Mutating a minibinder against an NAD(P)H-dependent oxidoreductase

The target is an NAD(P)H-dependent oxidoreductase from Acidimicrobiaceae, or possibly one domain of it. The site consists largely of loops, with parts of helices and strands, and mixes charged, polar and nonpolar residues.

Target sequence: MQQKIRILGISGSTRSASLNTKLLHALSKLAPSNVEIEVLEGLEKLPFYNEDFEGENLPGSVAELRQKVGAADGIIISSPEYNYSFSALTKNTIDWLSRPYSKGVLSDMPVAITGASPGVLGTVRSQNQLRQVLHATNSKVLSRPEVYVGGAHAKFDEDGAFADEAGRDMLIQLIDNLVTLIEQTRENLPSELAS

Starting binder sequence: NITFDDLLELVRRRIDQKENPEEFGELLESLEELKESFMEEYEDDDDEDEEDSGVFDSDNPEAYASLLFRFKRKLRLRLRANGLDQELIDEVR

Here is the predicted structure of the unmutated complex.
């Protein structure tokens, strides 16, 4: 029996017609049977990051978020592009997950990035900036494929499945490569070599 | 709540229930080394970075929980690589 992999989807937009939320649900439908992709809910209810609330005053919503991400094997982040960058909701979510500095639940976390927009560029500028942010969190960000979903308003069918065949192949490759990154044993102790 | 030693004890108990527990000796050694590596990181974190207001010490439950989640993730990787069953892998989440 193939072992199960649990991936969390983080959407940078929570409006009802969010293309990035739709993209994450479409990824969930494309995932192989041993891969579960859960799209997180309630991220808009997180307070803005404020280190005065660390410790005894930690909001319950933050504690739940950290616990869910800490128990995951990997994450996929899909953010709209606002003002050439990723959304404030995305940044706030990352800010909470990044603490304590360099030691948070995102440290060494396998991460895939994607994004959807109605425009032709498919959030390319947002994703470039997001890679820099995730570098600072010590995340293991998947390098390839780079998946920019442009014209996205026309790419979901009535059931929410991704309807563009070439795009679907890229989404499947994104999942497969993230799974490969998750399954890599980065800190093998070479007991054969050490003694 | 749960400690690094509790996690390794759980794994050791499940391996002892296998038909050939001795074939996992190399894994168990590697898990002890992994634990020691994480304990060194936890003990050696004299955080003098003034921008890190979440001072990393043994009495900060959020810092300890985060370190434990990172350890569990690496533990799950080692268990998967050695073919341990899904029930154990889920128990270590």
């Amino acid at each position: 029996m193939q072992q199960k992999i649990r991936i969390l989807g983080i959407s940078g937009s929570t409006r009802s017609a969010s293309l990035n939320t739709k993209l994450l649900h479409a990824l969930s439908k494309l995932a192989p049977s041993n891969v579960e992709i859960e799209v997180l809910e309630g991220l808009e209810k997180l307070p803005f990051y404020n280190e005065d609330f660390e410790g005894e005053n930690l909001p319950g919503s933050v504690a739940e978020l950290r616990q869910k991400v800490g128990a995951a094997d990997g994450i996929i982040i899909s953010s709209p592009e606002y003002n050439y960058s990723f959304s404030a909701l995305t940044k706030n979510t990352i800010d909470w997950l990044s603490r304590p500095y360099s030691k948070g639940v995102l440290s060494d976390m396998p991460v895939a990035i994607t994004g959807a927009s109605p425009g032709v560029l498919g959030t390319v500028r947002s994703q470039n900036q997001l890679r820099q942010v995730l570098h600072a969190t010590n995340s293991k960000v998947l390098s390839r494929p780079e998946v920019y979903v442009g014209g996205a308003h026309a790419k979901f069918d009535e059931d929410g499945a991704f309807a563009d065949e070439a795009g679907r192949d890229m989404l499947i490759q994104l999942i497969d490569n993230l799974v490969t990154l998750i399954e890599q044993t980065r800190e093998n102790l070479p007991s054969e070599l050490a003694s | 709540n749960i400690t690094f030693d509790d996690l390794l004890e759980l794994v050791r108990r499940r391996i002892d229930q296998k038909e050939n527990p001795e074939e996992f000796g190399e894994l168990l050694e590697s898990l002890e080394e992994l634990k020691e590596s994480f304990m060194e990181e936890y003990e050696d974190d004299d955080d003098e970075d003034e921008e890190d207001s979440g001072v990393f010490d043994s009495d900060n439950p959020e810092a300890y929980a985060s370190l434990l989640f990172r350890f569990k993730r690496k533990l799950r990787l080692r268990l998967r690589a050695n073919g341990l069953d899904q029930e154990l892998i889920d128990e270590v989440r």

All structures and binding changes described here are computational predictions, not experimental observations. Each design is built on and compared with the baseline, the best binder up to that point.

1. Q: The starting binder has no reliable placement on the target, so its loop residue Gly54 has no assignable contacts. What does p.Gly54Pro do?

A: Predicted affinity is essentially unchanged, and the baseline stays. Proline restricts the backbone, but the binder's placement remains uncertain.

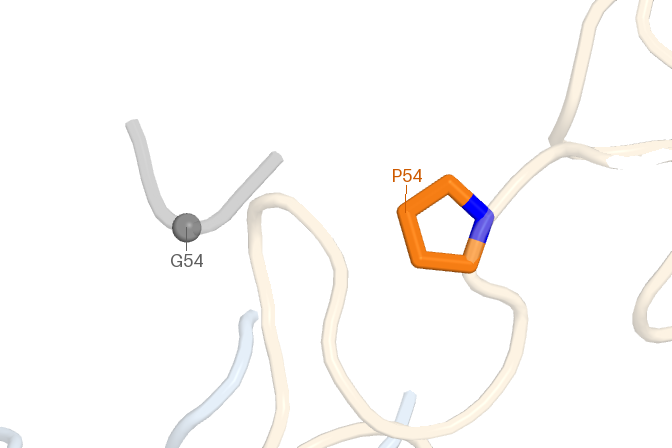
The p.Gly54Pro site, with the old binder laid onto the new pose, the old residue gray and the new orange; target residues, blue in other close-ups, are too distant to draw. Each close-up shows one of several predicted models, with close polar atoms joined by dashes; the description keeps to bonds found in a majority of the models.

2. Q: Glu62, in binder helix 3, likewise has no dependable partners. How does the charge reversal p.Glu62Lys fare?

A: The design is predicted to bind more weakly and is dropped. Neither version docks convincingly, so contacts cannot explain the difference.

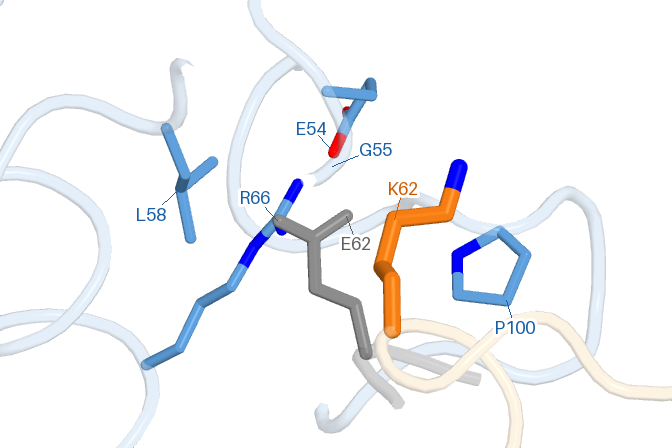
The p.Glu62Lys site with target Glu54, Gly55, Leu58, Arg66 and Pro100.

3. Q: The contacts of Phe69, also in binder helix 3, are just as uncertain. What happens when p.Phe69Leu trades its ring for a smaller hydrophobic group?

A: The modelled interface is about as good as before, and the starting binder remains the baseline. There is still no settled binding mode to interpret.

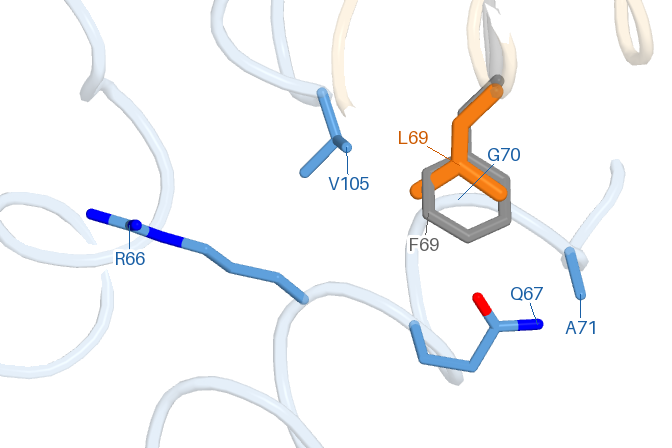
The p.Phe69Leu site with target Arg66, Gln67, Gly70, Ala71 and Val105.

4. Q: Glu41, in binder helix 2, has no defined target partner either. What follows from p.Glu41Met?

A: Predicted affinity increases greatly, and this design becomes the baseline. The binder now takes up a defined position, with its Met41 backbone hydrogen-bonded to target Lys103. That bond does not require methionine, so the benefit may come indirectly from replacing a charge with a flexible nonpolar chain.

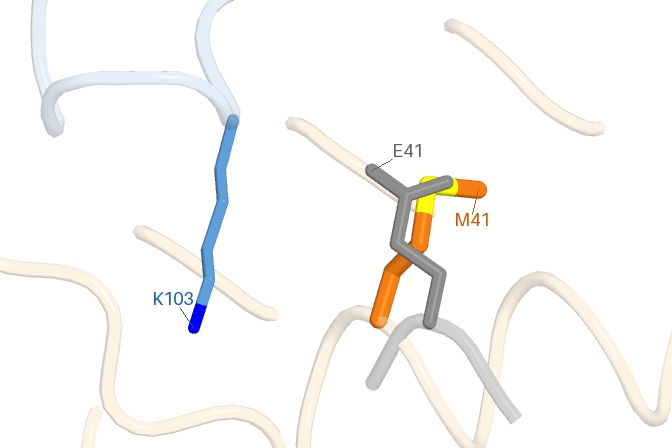
The p.Glu41Met site with target Lys103.

5. Q: In binder helix 3, Ala63 rests on target Pro100, and Phe69 on target Gln67, Gly70 and Val105. What is the effect of p.Ala63Ile + p.Phe69Leu?

A: The modelled interface improves, and both mutations are kept. Both positions retain their partners. Binder Glu62 shifts from target Gly55 and Leu58 to Pro100, while binder Ser66 gains contact with Pro100 and a hydrogen bond to the target Lys103 backbone. Isoleucine may fill this space better, but the credit cannot be divided, since p.Phe69Leu appears alone only before the binder has a defined position.

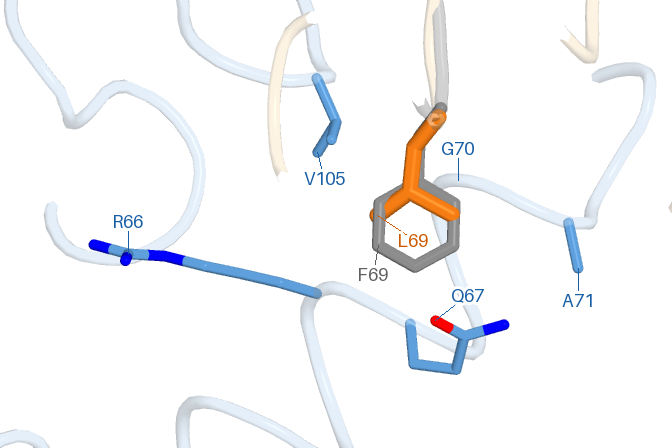
The p.Phe69Leu site in this design, with target Gln67, Gly70, Ala71 and Val105.

6. Q: In binder helix 3, Arg76 forms a salt bridge with target Asp73 and hydrogen-bonds to the backbone of target Gly70, Ala71 and Ala72. Binder Leu77 lies against target Thr185 and Arg186. What does p.Arg76Lys + p.Leu77Ile do?

A: Predicted affinity decreases sharply, and the baseline stands. Binder Lys76 keeps the salt bridge but loses the backbone bonds, while Ile77 moves onto target Glu187. Lysine's amine probably cannot replace arginine's broad guanidinium group as a donor to several carbonyls, though the β-branched isoleucine may also be costly in a helix.

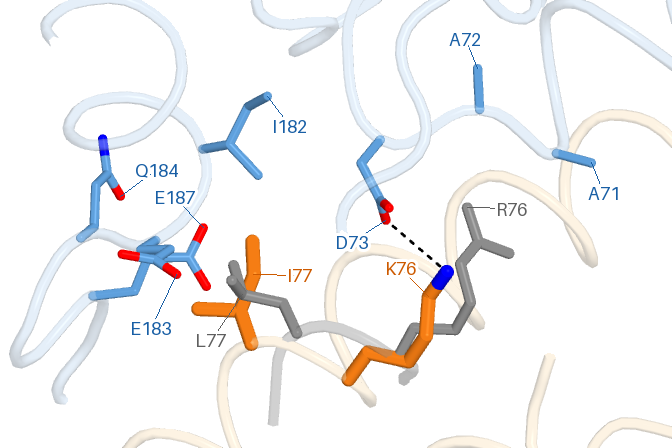
The p.Arg76Lys + p.Leu77Ile sites with target Ala71, Ala72, Asp73, Ile182 and Glu187.

7. Q: Binder loop residue Asp46 hydrogen-bonds to target Ser102. The binder's terminal Arg93 pairs with target Asp73 and bonds to the target Ala71 backbone, while lying against the like-charged target Arg6. How does p.Asp46Phe + p.Arg93His fare?

A: The modelled interface deteriorates, so neither mutation is kept. Binder Phe46 finds no lasting partner, and His93 retains only the contact with target Arg6. Each position gives up polar interactions, and either loss could account for the result.

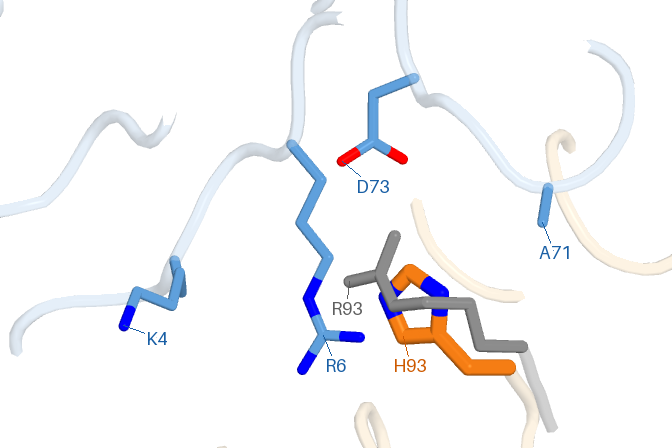
The p.Arg93His site with target Lys4, Arg6, Ala71 and Asp73.

8. Q: Arg70, in binder helix 3, lies on target Val105 and hydrogen-bonds to Ser107. What comes of p.Arg70Lys?

A: This design is predicted to bind more weakly and is set aside. The lysine shifts onto target Lys103 and Gly104 and bonds to the Ser107 backbone, while binder Arg73 loses its bond to the target Val105 backbone. With charge preserved, arginine's reach and hydrogen-bond geometry seem to be what matters.

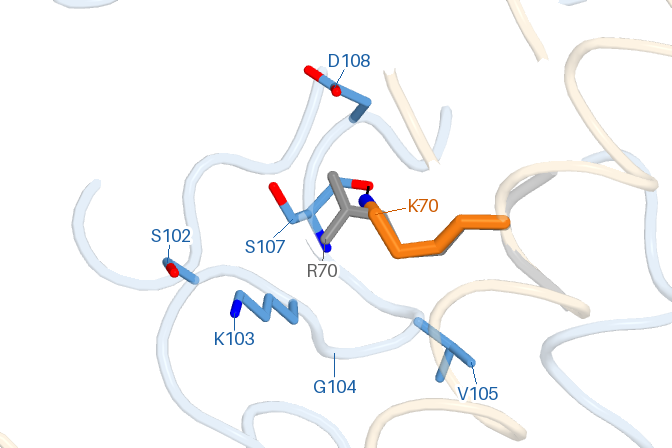
The p.Arg70Lys site with target Lys103, Gly104, Val105, Ser107 and Asp108.

9. Q: Further along binder helix 3, Arg80 touches target Gln3, bonds to the Lys4 backbone and forms a salt bridge with Asp73. What is the effect of p.Arg80Gln?

A: Predicted affinity decreases greatly, and arginine stays. Glutamine makes hydrogen bonds with target Gln3 and Arg186, but the links to Lys4 and Asp73 disappear. The neutral amide apparently cannot make up for the missing charge pair.

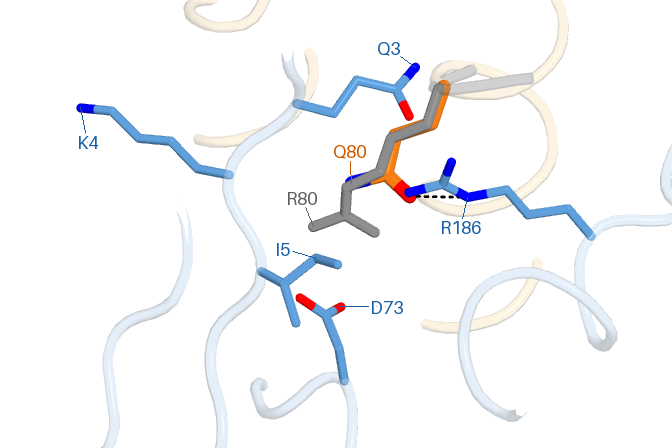
The p.Arg80Gln site with target Gln3, Lys4, Ile5, Asp73 and Arg186.

10. Q: Lys74, in binder helix 3, forms a salt bridge with target Asp108 and sits near the like-charged target Lys140. What happens with p.Lys74Phe?

A: The design is predicted to bind more tightly and becomes the baseline. The ring settles against target Asp108, Asn188, Leu189 and Pro190. Binder Glu33 also reaches target Leu189, and binder Phe38 and Met41 reach Pro190. This new packing, perhaps with relief of the repulsion from Lys140, likely outweighs the lost salt bridge.

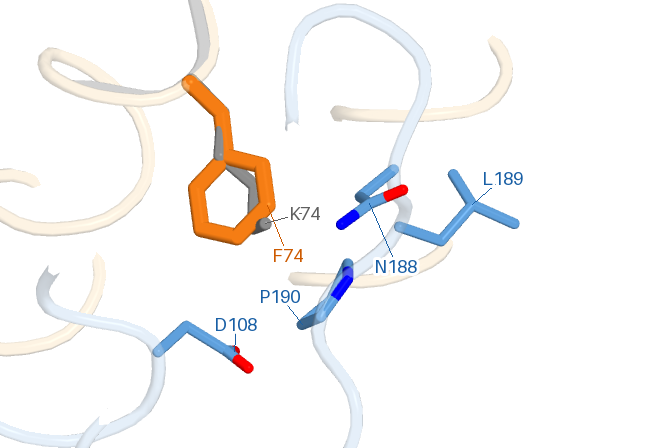
The p.Lys74Phe site with target Asp108, Asn188, Leu189 and Pro190.

11. Q: In binder helix 3, Leu75 has no consistent target partner, while Leu77 now touches target Ile182 and Arg186. What follows from p.Leu75Ala + p.Leu77Val?

A: Predicted affinity increases, and both mutations carry forward. Binder Ala75 stays off the target, and Val77 meets target Glu183 and Arg186. The binder's Met41 regains its backbone bond to target Lys103, and its Ser66 bonds to the target Val105 backbone. Smaller side chains may let the helix seat better, although neither mutation is tested alone.

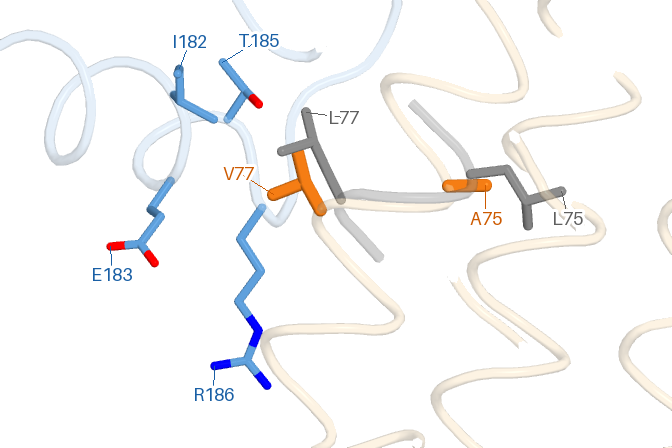
The p.Leu75Ala + p.Leu77Val sites with target Ile182, Glu183, Thr185 and Arg186.

12. Q: Leu69, in binder helix 3, rests on target Gln67, Gly70 and Val105, and binder loop residue Leu84 bonds through its backbone to target Gln3. How does p.Leu69Tyr + p.Leu84Ser fare?

A: The modelled interface deteriorates severely, and the pair is discarded. Both positions keep their partners, so their own contacts do not explain the result. Elsewhere, binder Met41 and Arg78 lose bonds to target Lys103 and Arg186, respectively. The bulkier tyrosine might displace the helix, or serine might loosen the binder's own packing.

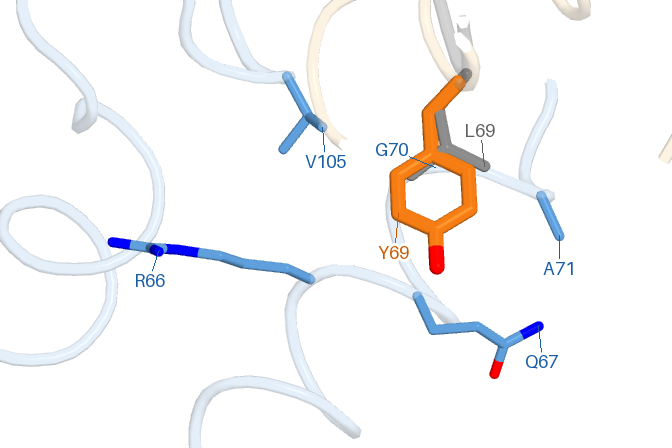
The p.Leu69Tyr site with target Arg66, Gln67, Gly70, Ala71 and Val105.

13. Q: Neither Asp49, in a binder loop, nor Glu87, in binder helix 4, engages the target consistently. What does p.Asp49Val + p.Glu87Asp do?

A: Predicted affinity stays about level, and the baseline is retained. Binder Val49 only grazes target Tyr101, Asp87 remains unengaged, and Leu34 picks up target Leu189. Both mutated positions are probably too peripheral to matter much.

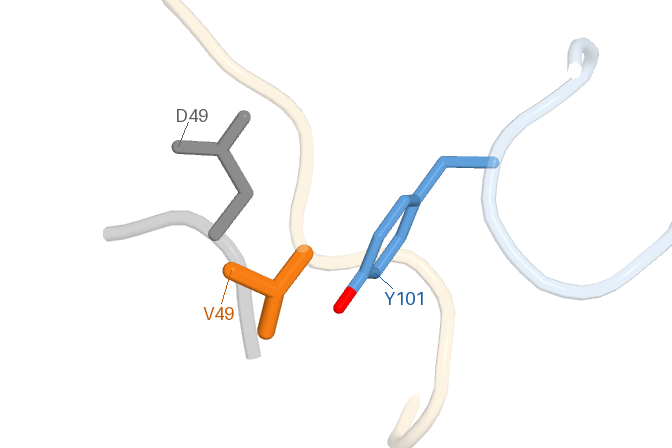
The p.Asp49Val site with target Tyr101.

14. Q: Leu7, in binder helix 1, lacks a stable target contact, as does binder Asp49. What comes of p.Leu7Ala + p.Asp49Val?

A: The design is predicted to bind about as tightly as the baseline and is not adopted. Valine again just brushes target Tyr101, and packing shifts a little elsewhere. The repeated result suggests that a small hydrophobic group adds little at binder position 49.

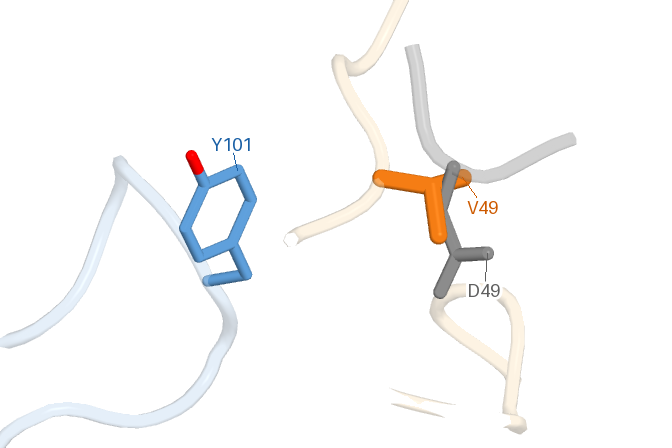
The p.Asp49Val site in this design, with target Tyr101.

15. Q: Binder loop residue Asp47 touches target Tyr101. Binder Arg70, still engaging target Val105 and Ser107, now also forms salt bridges with Asp108 and Glu192. What is the effect of p.Asp47Ser + p.Arg70His?

A: Predicted affinity decreases steeply, and the baseline holds. Binder Ser47 loses touch with the target. His70 contacts target Val105 and Ser107 and bonds to the Gly104 backbone, but the salt bridges vanish. A shorter, mostly neutral histidine probably suits these acids poorly, in line with the preference for arginine in design 8, though p.Asp47Ser may contribute.

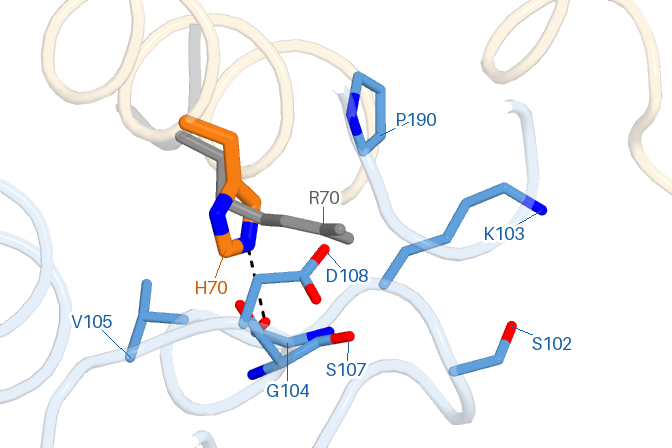
The p.Arg70His site with target Gly104, Val105, Ser107, Asp108 and Pro190.

The best binder overall is design 11, carrying p.Glu41Met + p.Ala63Ile + p.Phe69Leu + p.Lys74Phe + p.Leu75Ala + p.Leu77Val. It is predicted to bind far more tightly than the starting binder, with a confidently modelled interface.

Final binder sequence: NITFDDLLELVRRRIDQKENPEEFGELLESLEELKESFMEMYEDDDDEDEEDSGVFDSDNPEIYASLLLRFKRFARVRLRANGLDQELIDEVR

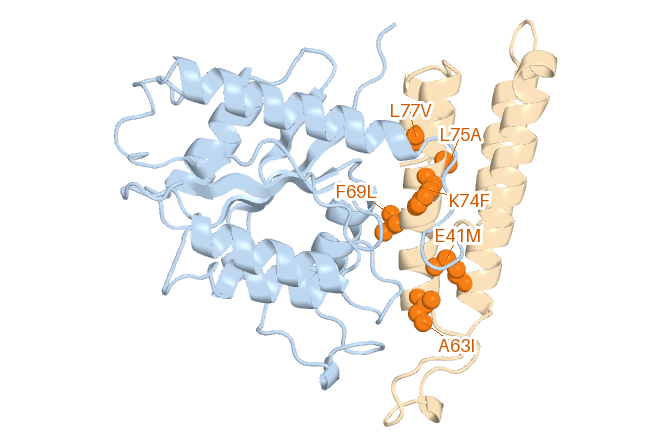
The whole final complex, with the target pale blue, the binder pale orange and the mutated side chains as orange spheres.

The predictions favor a binder whose helix 3 presents arginines to the target's acids and backbone carbonyls. Binder Arg76 and Arg80, joined by the terminal Arg93, converge on target Asp73. Binder Arg70 pairs with target Asp108 and Glu192, and binder Arg73 bonds to the backbone of target Val105 and Ser107.

Around these, they favor nonpolar side chains, most clearly methionine at binder position 41 and phenylalanine at 74, which share the target loop around Pro190. Isoleucine at 63 with leucine at 69, and alanine at 75 with valine at 77, are supported only as pairs. The mutations tried at binder positions 7, 49 and 87 make little difference.

The predictions disfavor replacing binder Arg70, even with lysine, or neutralizing Arg80. On the less direct evidence of paired mutations, they also argue against giving up Arg76 or Arg93, and against combining tyrosine at 69 with serine at 84.